# Reshaping a nanobody interface against a DUF7426 protein

The target is a DUF7426 domain-containing protein from an unclassified Curtobacterium, possibly just one domain of it: MTFRDYYELADPLVLPIRGKGYEIPPATASAVVRYRKYQGLIERLQAGEEGVVITDADRITDDEYQRMFLGSALDEMRADGIHPGVIEHAATTAMGDAMAGREVAERMWNSIDPKASKPEPTPAPETDSTPSPSTDEATTTS

The starting binder is a 113-residue nanobody: QVQLQESGGGLVQPGGSLRLSCAASGTSLGRNLMGWYRQAPGKERELVASIDFIESTTYAESVEGRFTISRDNVKNTLYLQMNSLKPEDTAMYYCRDYVSGSWGQGTQVTVSS

The two are predicted to dock like this:
Amino acid sequence: MTFRDYYELADPLVLPIRGKGYEIPPATASAVVRYRKYQGLIERLQAGEEGVVITDADRITDDEYQRMFLGSALDEMRADGIHPGVIEHAATTAMGDAMAGREVAERMWNSIDPKASKPEPTPAPETDSTPSPSTDEATTTS
Amino acid sequence: QVQLQESGGGLVQPGGSLRLSCAASGTSLGRNLMGWYRQAPGKERELVASIDFIESTTYAESVEGRFTISRDNVKNTLYLQMNSLKPEDTAMYYCRDYVSGSWGQGTQVTVSS
Repeated sequence: MTFRDYYELADPLVLPIRGKGYEIPPATASAVVRYRKYQGLIERLQAGEEGVVITDADRITDDEYQRMFLGSALDEMRADGIHPGVIEHAATTAMGDAMAGREVAERMWNSIDPKASKPEPTPAPETDSTPSPSTDEATTTS
Repeated sequence: QVQLQESGGGLVQPGGSLRLSCAASGTSLGRNLMGWYRQAPGKERELVASIDFIESTTYAESVEGRFTISRDNVKNTLYLQMNSLKPEDTAMYYCRDYVSGSWGQGTQVTVSS
């Protein structure tokens, strides 16, 4: 049995914004644990569980969230004047990478399409009997 | 203070399409569990579609394959693309943020031949 070099397994998240690749430090174990606890509380609320309380200690501010998932890249993006909405999208993508893996993060990053925000009617896959594979954009959980 | 504002409803013929929008302030939609609900006259509000923290989606059986939920984290806006609309889709449509428990005021969709 052979242990592979850790750096052969490393695969840093790099987010391209205005032609510059921002390398995102891995989220810390404490950030991941904190966010999983928060997700669990929200999922219990969605399930209709009574008595679920989100305390002030459970809440995560926008700045805390961005710091948790972007680390030092947050400072770099701010110094470069990146739009706050783009920074939030980057933080959310990094969260997806940390919580659910690279394929999920790629889908989340690419879910913002400038053409998709225009008001244009497009043919959509439809029908009650459609094969599941026909919904290859924006949809599948893998 | 979370505020949600729906728009994009209207009158449309059967088979037509509409795109609903839900603009949010006071929260970031990208990290929230969000949903679209609808309420027809005399009926209870029912879930139509939801999108979770990692953009995993669910749909009511009656709309699957016709409706698509999505969001734009840059614009902080939730969307519902509604295609192949049927008279049965006539309802007031609401967005919900499960984090705050907030609802929008709704936007009317009327599908009439």

The site is mostly helical. The binder's CDR1 loop meets the target's acidic D62 and E88, CDR2 lies against Q39, I42, A100 and M108, and CDR3 reaches Y38, I42 and Q46. Binder framework residues 72 to 74 rest near the target's H89 and I112. Numbering runs sequentially along each chain and follows no antibody scheme.

All structures and binding effects here come from computation, not from measurement. The modelled pose moves in each round that yields a reliable one, so contacts can also change far from a swap.

## Round 1: G30T

The binder's G30, in CDR1, only grazes the target's T92. Applied to this binder, G30T is predicted to benefit binding, and it gives the new working design.

T30 packs against T92 and hydrogen-bonds to both it and the target's E88. A hydroxyl probably gives these polar groups a partner that glycine could not offer, outweighing contacts lost at binder S28 and R31.

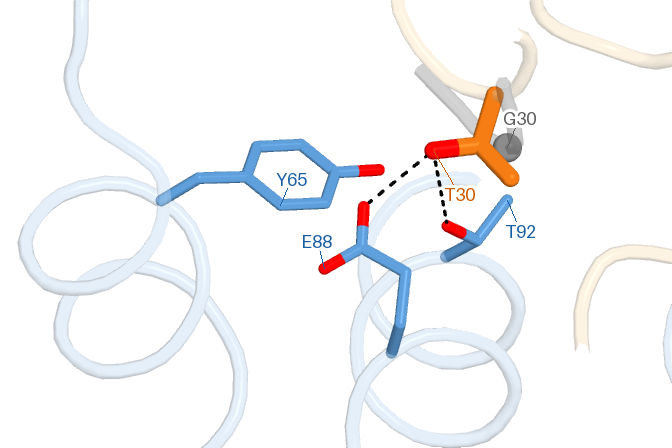
G30T is shown near the target's Y65, E88 and T92, with the old side chain gray, the new one orange and target residues blue. Only one of the repeated predictions is pictured each time, with dashes for its possible hydrogen bonds; the discussion ignores those that don't recur across predictions.

## Round 2: T30S, I54F and E55L

Binder T30 bonds to the target's E88 and T92. In CDR2, I54 touches target A100, while E55 lies against M108 and hydrogen-bonds to S111. Under these three swaps, predicted binding is far better, and all are carried forward.

S30 keeps threonine's bonds. F54 spreads across the target's M95, G96, M99, A100 and V104, and L55 keeps M108 but gives up S111. Fuller coverage of this hydrophobic patch is a plausible cause, though no single swap can take the credit.

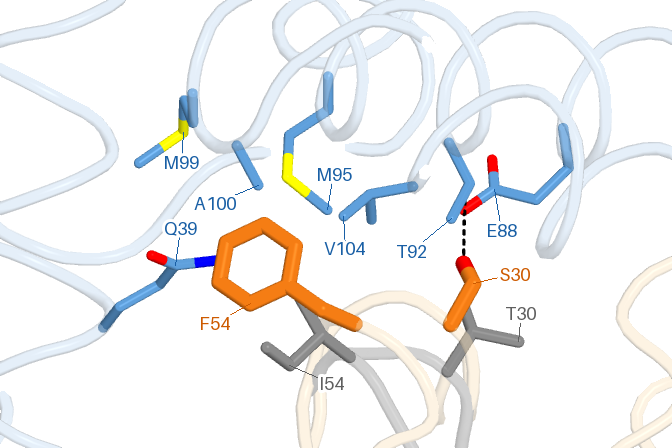
I54F and T30S are shown with the target's E88, T92, M95, M99, A100 and V104.

## Round 3: V99N

The binder's V99, in CDR3, sits against the target's I42. Per the model, binding after V99N moves downward from the working design, so valine stays.

N99 still touches I42 and adds a hydrogen bond to target Y38, while binder V74 loses target I112. The new bond may not repay the cost of placing a polar amide against a hydrophobic side chain.

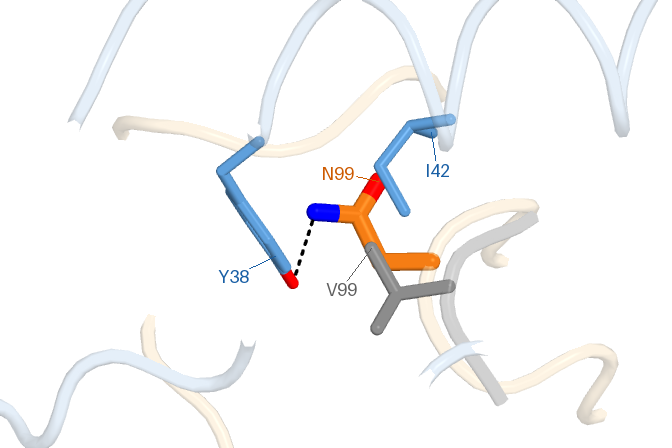
V99N is shown with the target's Y38 and I42, the old binder laid onto the new pose.

## Round 4: F53P

Binder F53, in CDR2, packs against the target's Q39, I42 and E43. F53P is predicted to be beneficial for binding, and it joins the working design.

P53 only brushes the target, around Y35, Q39, I42 and M95, so its own contacts do not explain the gain. Proline restricts the backbone and may hold the loop in a favorable shape. Meanwhile, binder S28 moves its hydrogen bond from target E88 to D62.

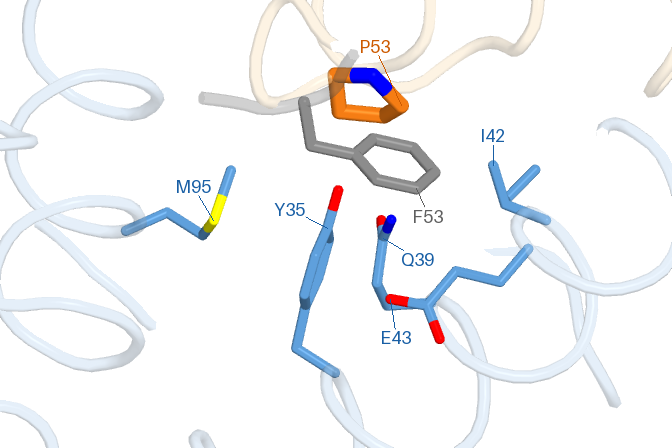
F53P is shown with the target's Y35, Q39, I42, E43 and M95.

## Round 5: D52W

The binder's D52, in CDR2, hydrogen-bonds to the target's Q39. Under D52W, predicted binding is far worse, and the swap is dropped.

The model finds no reliable placement for this variant, so its contacts are unknown. Tryptophan probably both forfeits the bond and crowds a space suited to a short polar side chain.

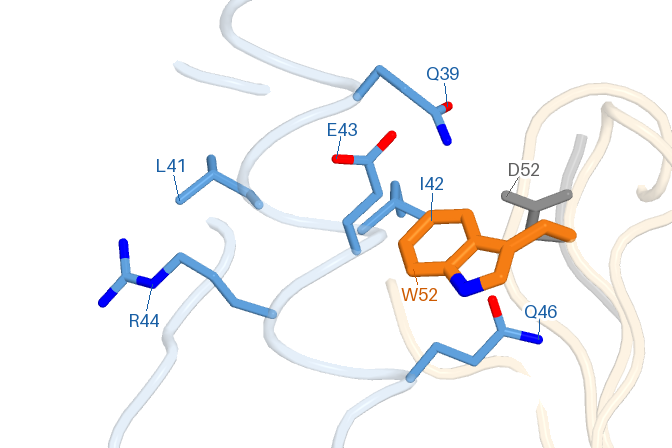
D52W is shown near the target's Q39, I42, E43 and Q46, the variant laid onto the earlier design's pose.

## Round 6: T57D

Binder T57, in CDR2, makes only glancing contact with the target's Q46. Modelled binding after T57D moves sharply downward, so threonine is retained.

D57 has no consistent partner on the target. So small a change in contacts does not explain the drop; the added charge or an altered loop shape may be responsible.

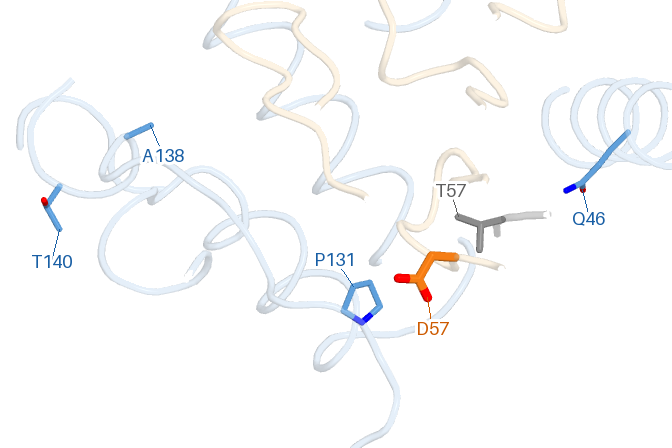
T57D is shown with the target's Q46, P131, A138 and T140.

## Round 7: Y98F

The binder's Y98, in CDR3, lightly touches the target's L45. Y98F is predicted to be roughly neutral for binding, and the working design keeps tyrosine.

F98 touches L45 just as lightly. The swap removes only a hydroxyl, which seems to contribute little at this edge of the interface.

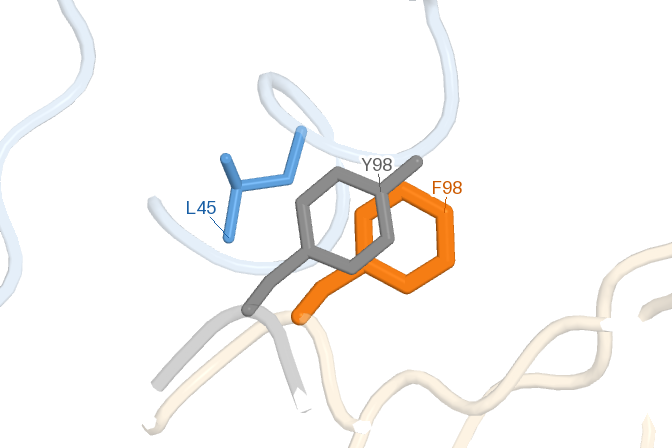
Y98F is shown beside the target's L45.

## Round 8: S30N

Binder S30 packs against and hydrogen-bonds to the target's E88 and T92. Under S30N, computed binding is far worse, and serine stays.

N30 has the same partners, so the contacts alone do not explain the loss. Since serine and threonine both appear in improved designs, the spot may suit a short hydroxyl side chain better than a longer amide.

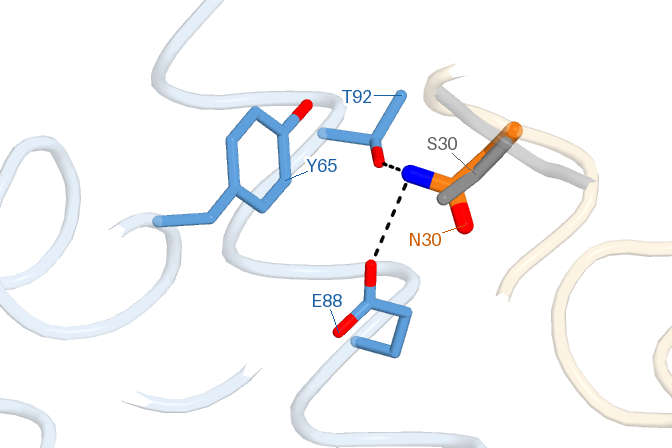
S30N is shown with the target's Y65, E88 and T92.

## Round 9: I51Q

The binder's I51, in CDR2, just reaches the target's Q46. Per the model, binding after I51Q moves downward, so the swap is set aside.

Q51 makes no lasting target contact. Some contacts appear elsewhere, but binder R31, L33 and D52 lose their links to target Y38, L45 and Q39, respectively. Isoleucine here commonly faces a nanobody's core, so a polar replacement may unsettle the loops from beneath.

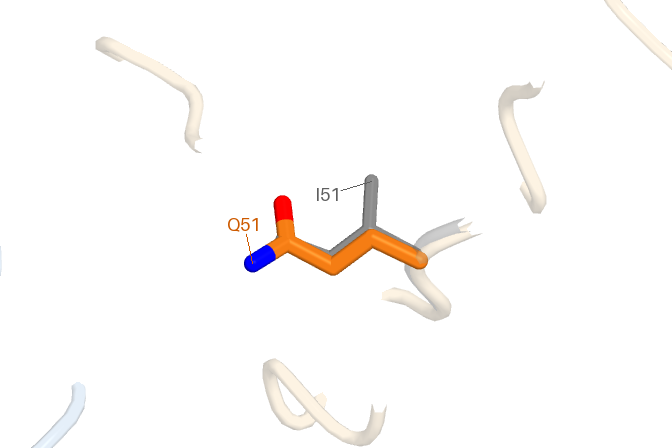
I51Q is shown with the old binder laid onto the new pose and no target residue close enough to draw.

## Round 10: S56I

Binder S56, in CDR2, hydrogen-bonds through its backbone to the target's Q46. Applied to the working design, S56I is predicted to be about neutral, and it is not adopted.

I56 keeps the same bond. A backbone interaction needs no particular side chain, which probably explains the tolerance.

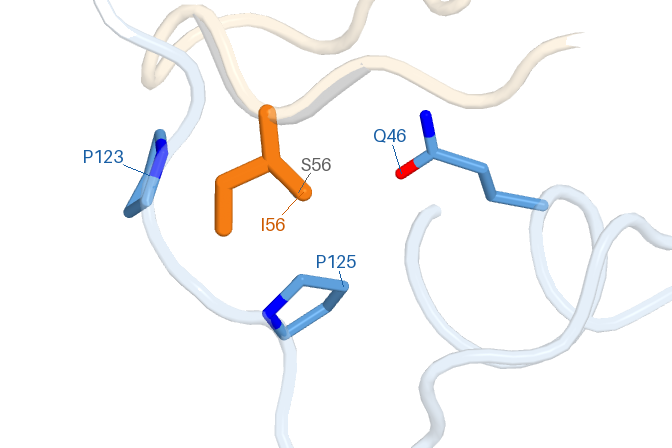
S56I is shown with the target's Q46, P123 and P125, the old binder laid onto the new pose.

## Round 11: L33E

The binder's L33, in CDR1, nestles against the target's I42, L45 and Q46. Under L33E, predicted binding is far worse, so leucine remains.

E33 finds no stable contact, and the hydrogen bonds from binder S28, R31 and S50 to target D62, Y38 and Q46 disappear. A carboxylate is costly to bury against hydrophobic side chains, and it likely pulls away from the surface that leucine covered.

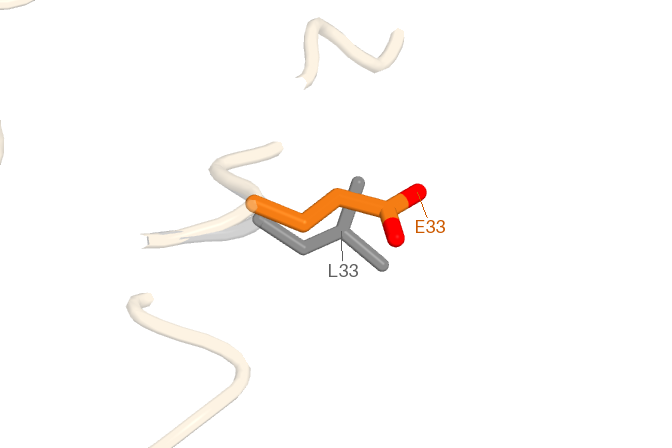
L33E is shown with the old binder laid onto the new pose and no target residue near enough to draw.

## Round 12: S28D

Binder S28, in CDR1, hydrogen-bonds to the target's D62 and rests against E88. Computed binding after S28D moves steeply downward, and the swap is discarded.

D28 brings a negative charge close to both acidic residues, and binder D52 loses its bond to target Q39. Repulsion in place of a hydrogen bond is the likely cause.

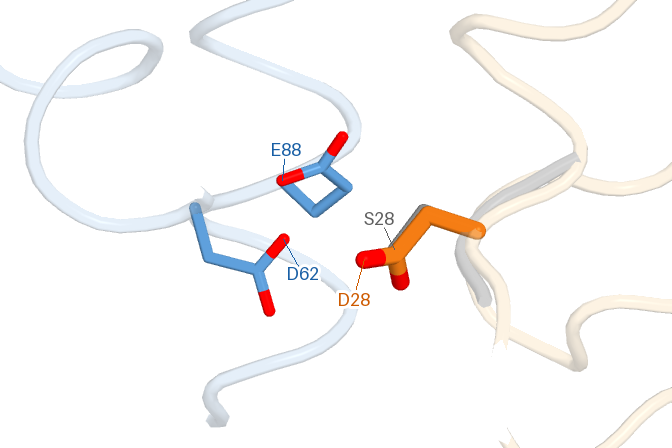
S28D is shown with the target's D62 and E88.

## Round 13: R31S, P53I and S56D

Binder R31, in CDR1, forms salt bridges with the target's D62 and E88, packs against Y65, and hydrogen-bonds to Y38 and the backbone of I60. P53 skims the surface around target Q39, and S56 bonds to Q46. Together, R31S, P53I and S56D are predicted to be highly detrimental to binding, and none is kept.

S31 retains only Y65. I53 packs against target Y35, Q39 and M95, while D56 trades Q46 for a salt bridge with target R107. Losing arginine's network is a reasonable suspect, but the three effects cannot be separated.

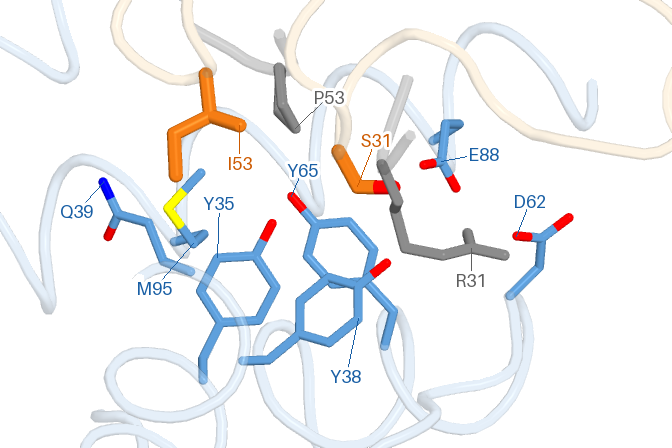
R31S and P53I are shown with the target's Y35, Y38, Q39, D62, Y65, E88 and M95.

## Round 14: S56R

The binder's S56 holds the target's Q46 by a backbone hydrogen bond. Under S56R, predicted binding is essentially unaffected, so serine stays.

R56 preserves that bond and adds packing and a salt bridge with target E43. The bridge may be too exposed to water to add much. As with isoleucine, the backbone bond survives and the side chain seems secondary.

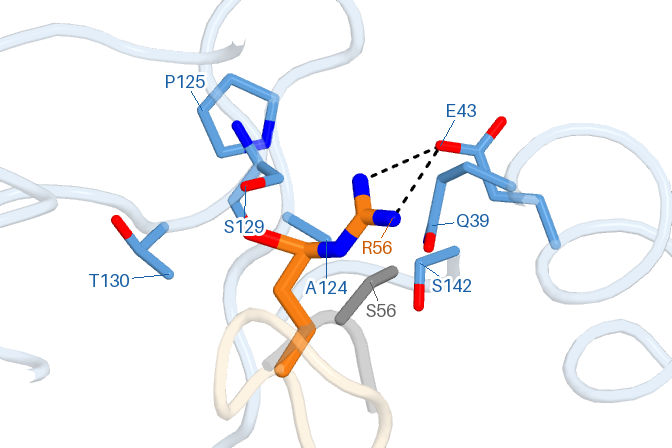
S56R is shown with the target's Q39, E43, A124 and P125.

## Round 15: L55G

Binder L55, in CDR2, lies against the target's M108. Per the model, binding after L55G moves downward, and leucine is retained.

G55 loses M108 and merely skims D128 and S129 in the target's tail. Glutamate and leucine both reached M108, so removing the side chain probably costs useful packing, and glycine may also loosen the loop.

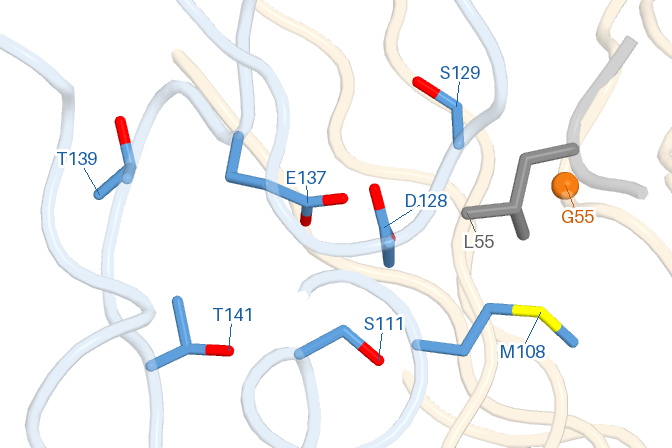
L55G is shown with the target's M108, S111, D128 and S129.

## Round 16: P53L

The binder's P53 sits lightly against target residues including Y35, Q39, I42 and M95. P53L is predicted to be detrimental to binding, so proline stays.

L53 packs against Q39, but binder S28 loses its bond to target D62 and binder L33 loses target L45. Both leucine and phenylalanine make firmer contact here yet fare worse than proline, which suggests that loop shape or compactness matters more than packing.

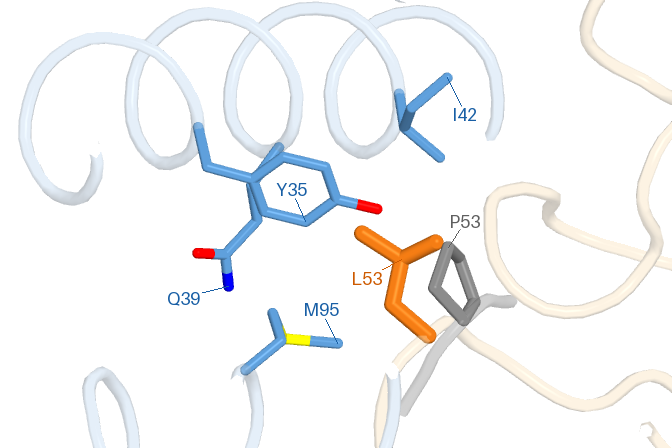
P53L is shown with the target's Y35, Q39, I42 and M95.

## What this target wants from a binder

The best design emerges from round 4 and differs from the start by G30S, F53P, I54F and E55L. It is predicted to bind far better than the starting nanobody, with a confidently modelled interface.

Its sequence is: QVQLQESGGGLVQPGGSLRLSCAASGTSLSRNLMGWYRQAPGKERELVASIDPFLSTTYAESVEGRFTISRDNVKNTLYLQMNSLKPEDTAMYYCRDYVSGSWGQGTQVTVSS

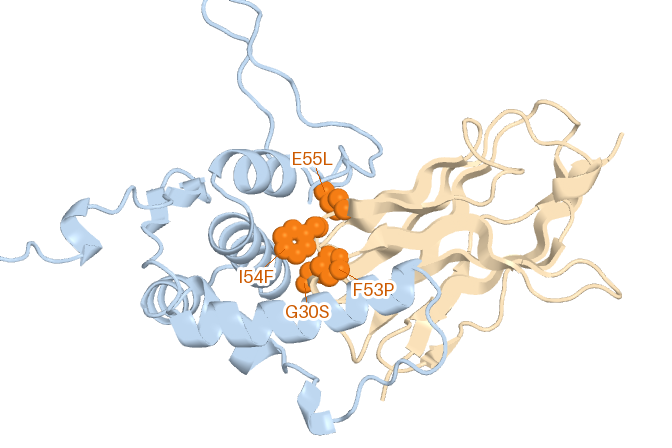
The final complex is shown with the target pale blue, the binder pale orange and the side chains that differ from the start as orange spheres.

Facing the target's D62, E88 and T92, the predictions favor small hydroxyl side chains at binder positions 28 and 30. Arginine at 31 bridges both acidic residues, though it is never swapped alone.

The hydrophobic surfaces favor nonpolar partners: binder L33 against target I42 and L45, F54 against M95, M99 and A100, and L55 against M108. The benefit of F54 is seen only within a combined swap. Binder V99, which ends up against the target's I54 and R59, is preferred over asparagine.

Within CDR2, the predictions favor isoleucine at 51, aspartate at 52 to bond with target Q39, proline at 53 and threonine at 57. Binder positions 56 and 98 tolerate the single swaps tried, and the framework contacts at 72 to 74 remain untested.

The models argue against negative charge at binder positions 28, 33 and 57, amides at 30, 51 and 99, bulky side chains at 52 and 53, and glycine at 55. An extra hydrogen bond or salt bridge does not by itself improve predicted binding.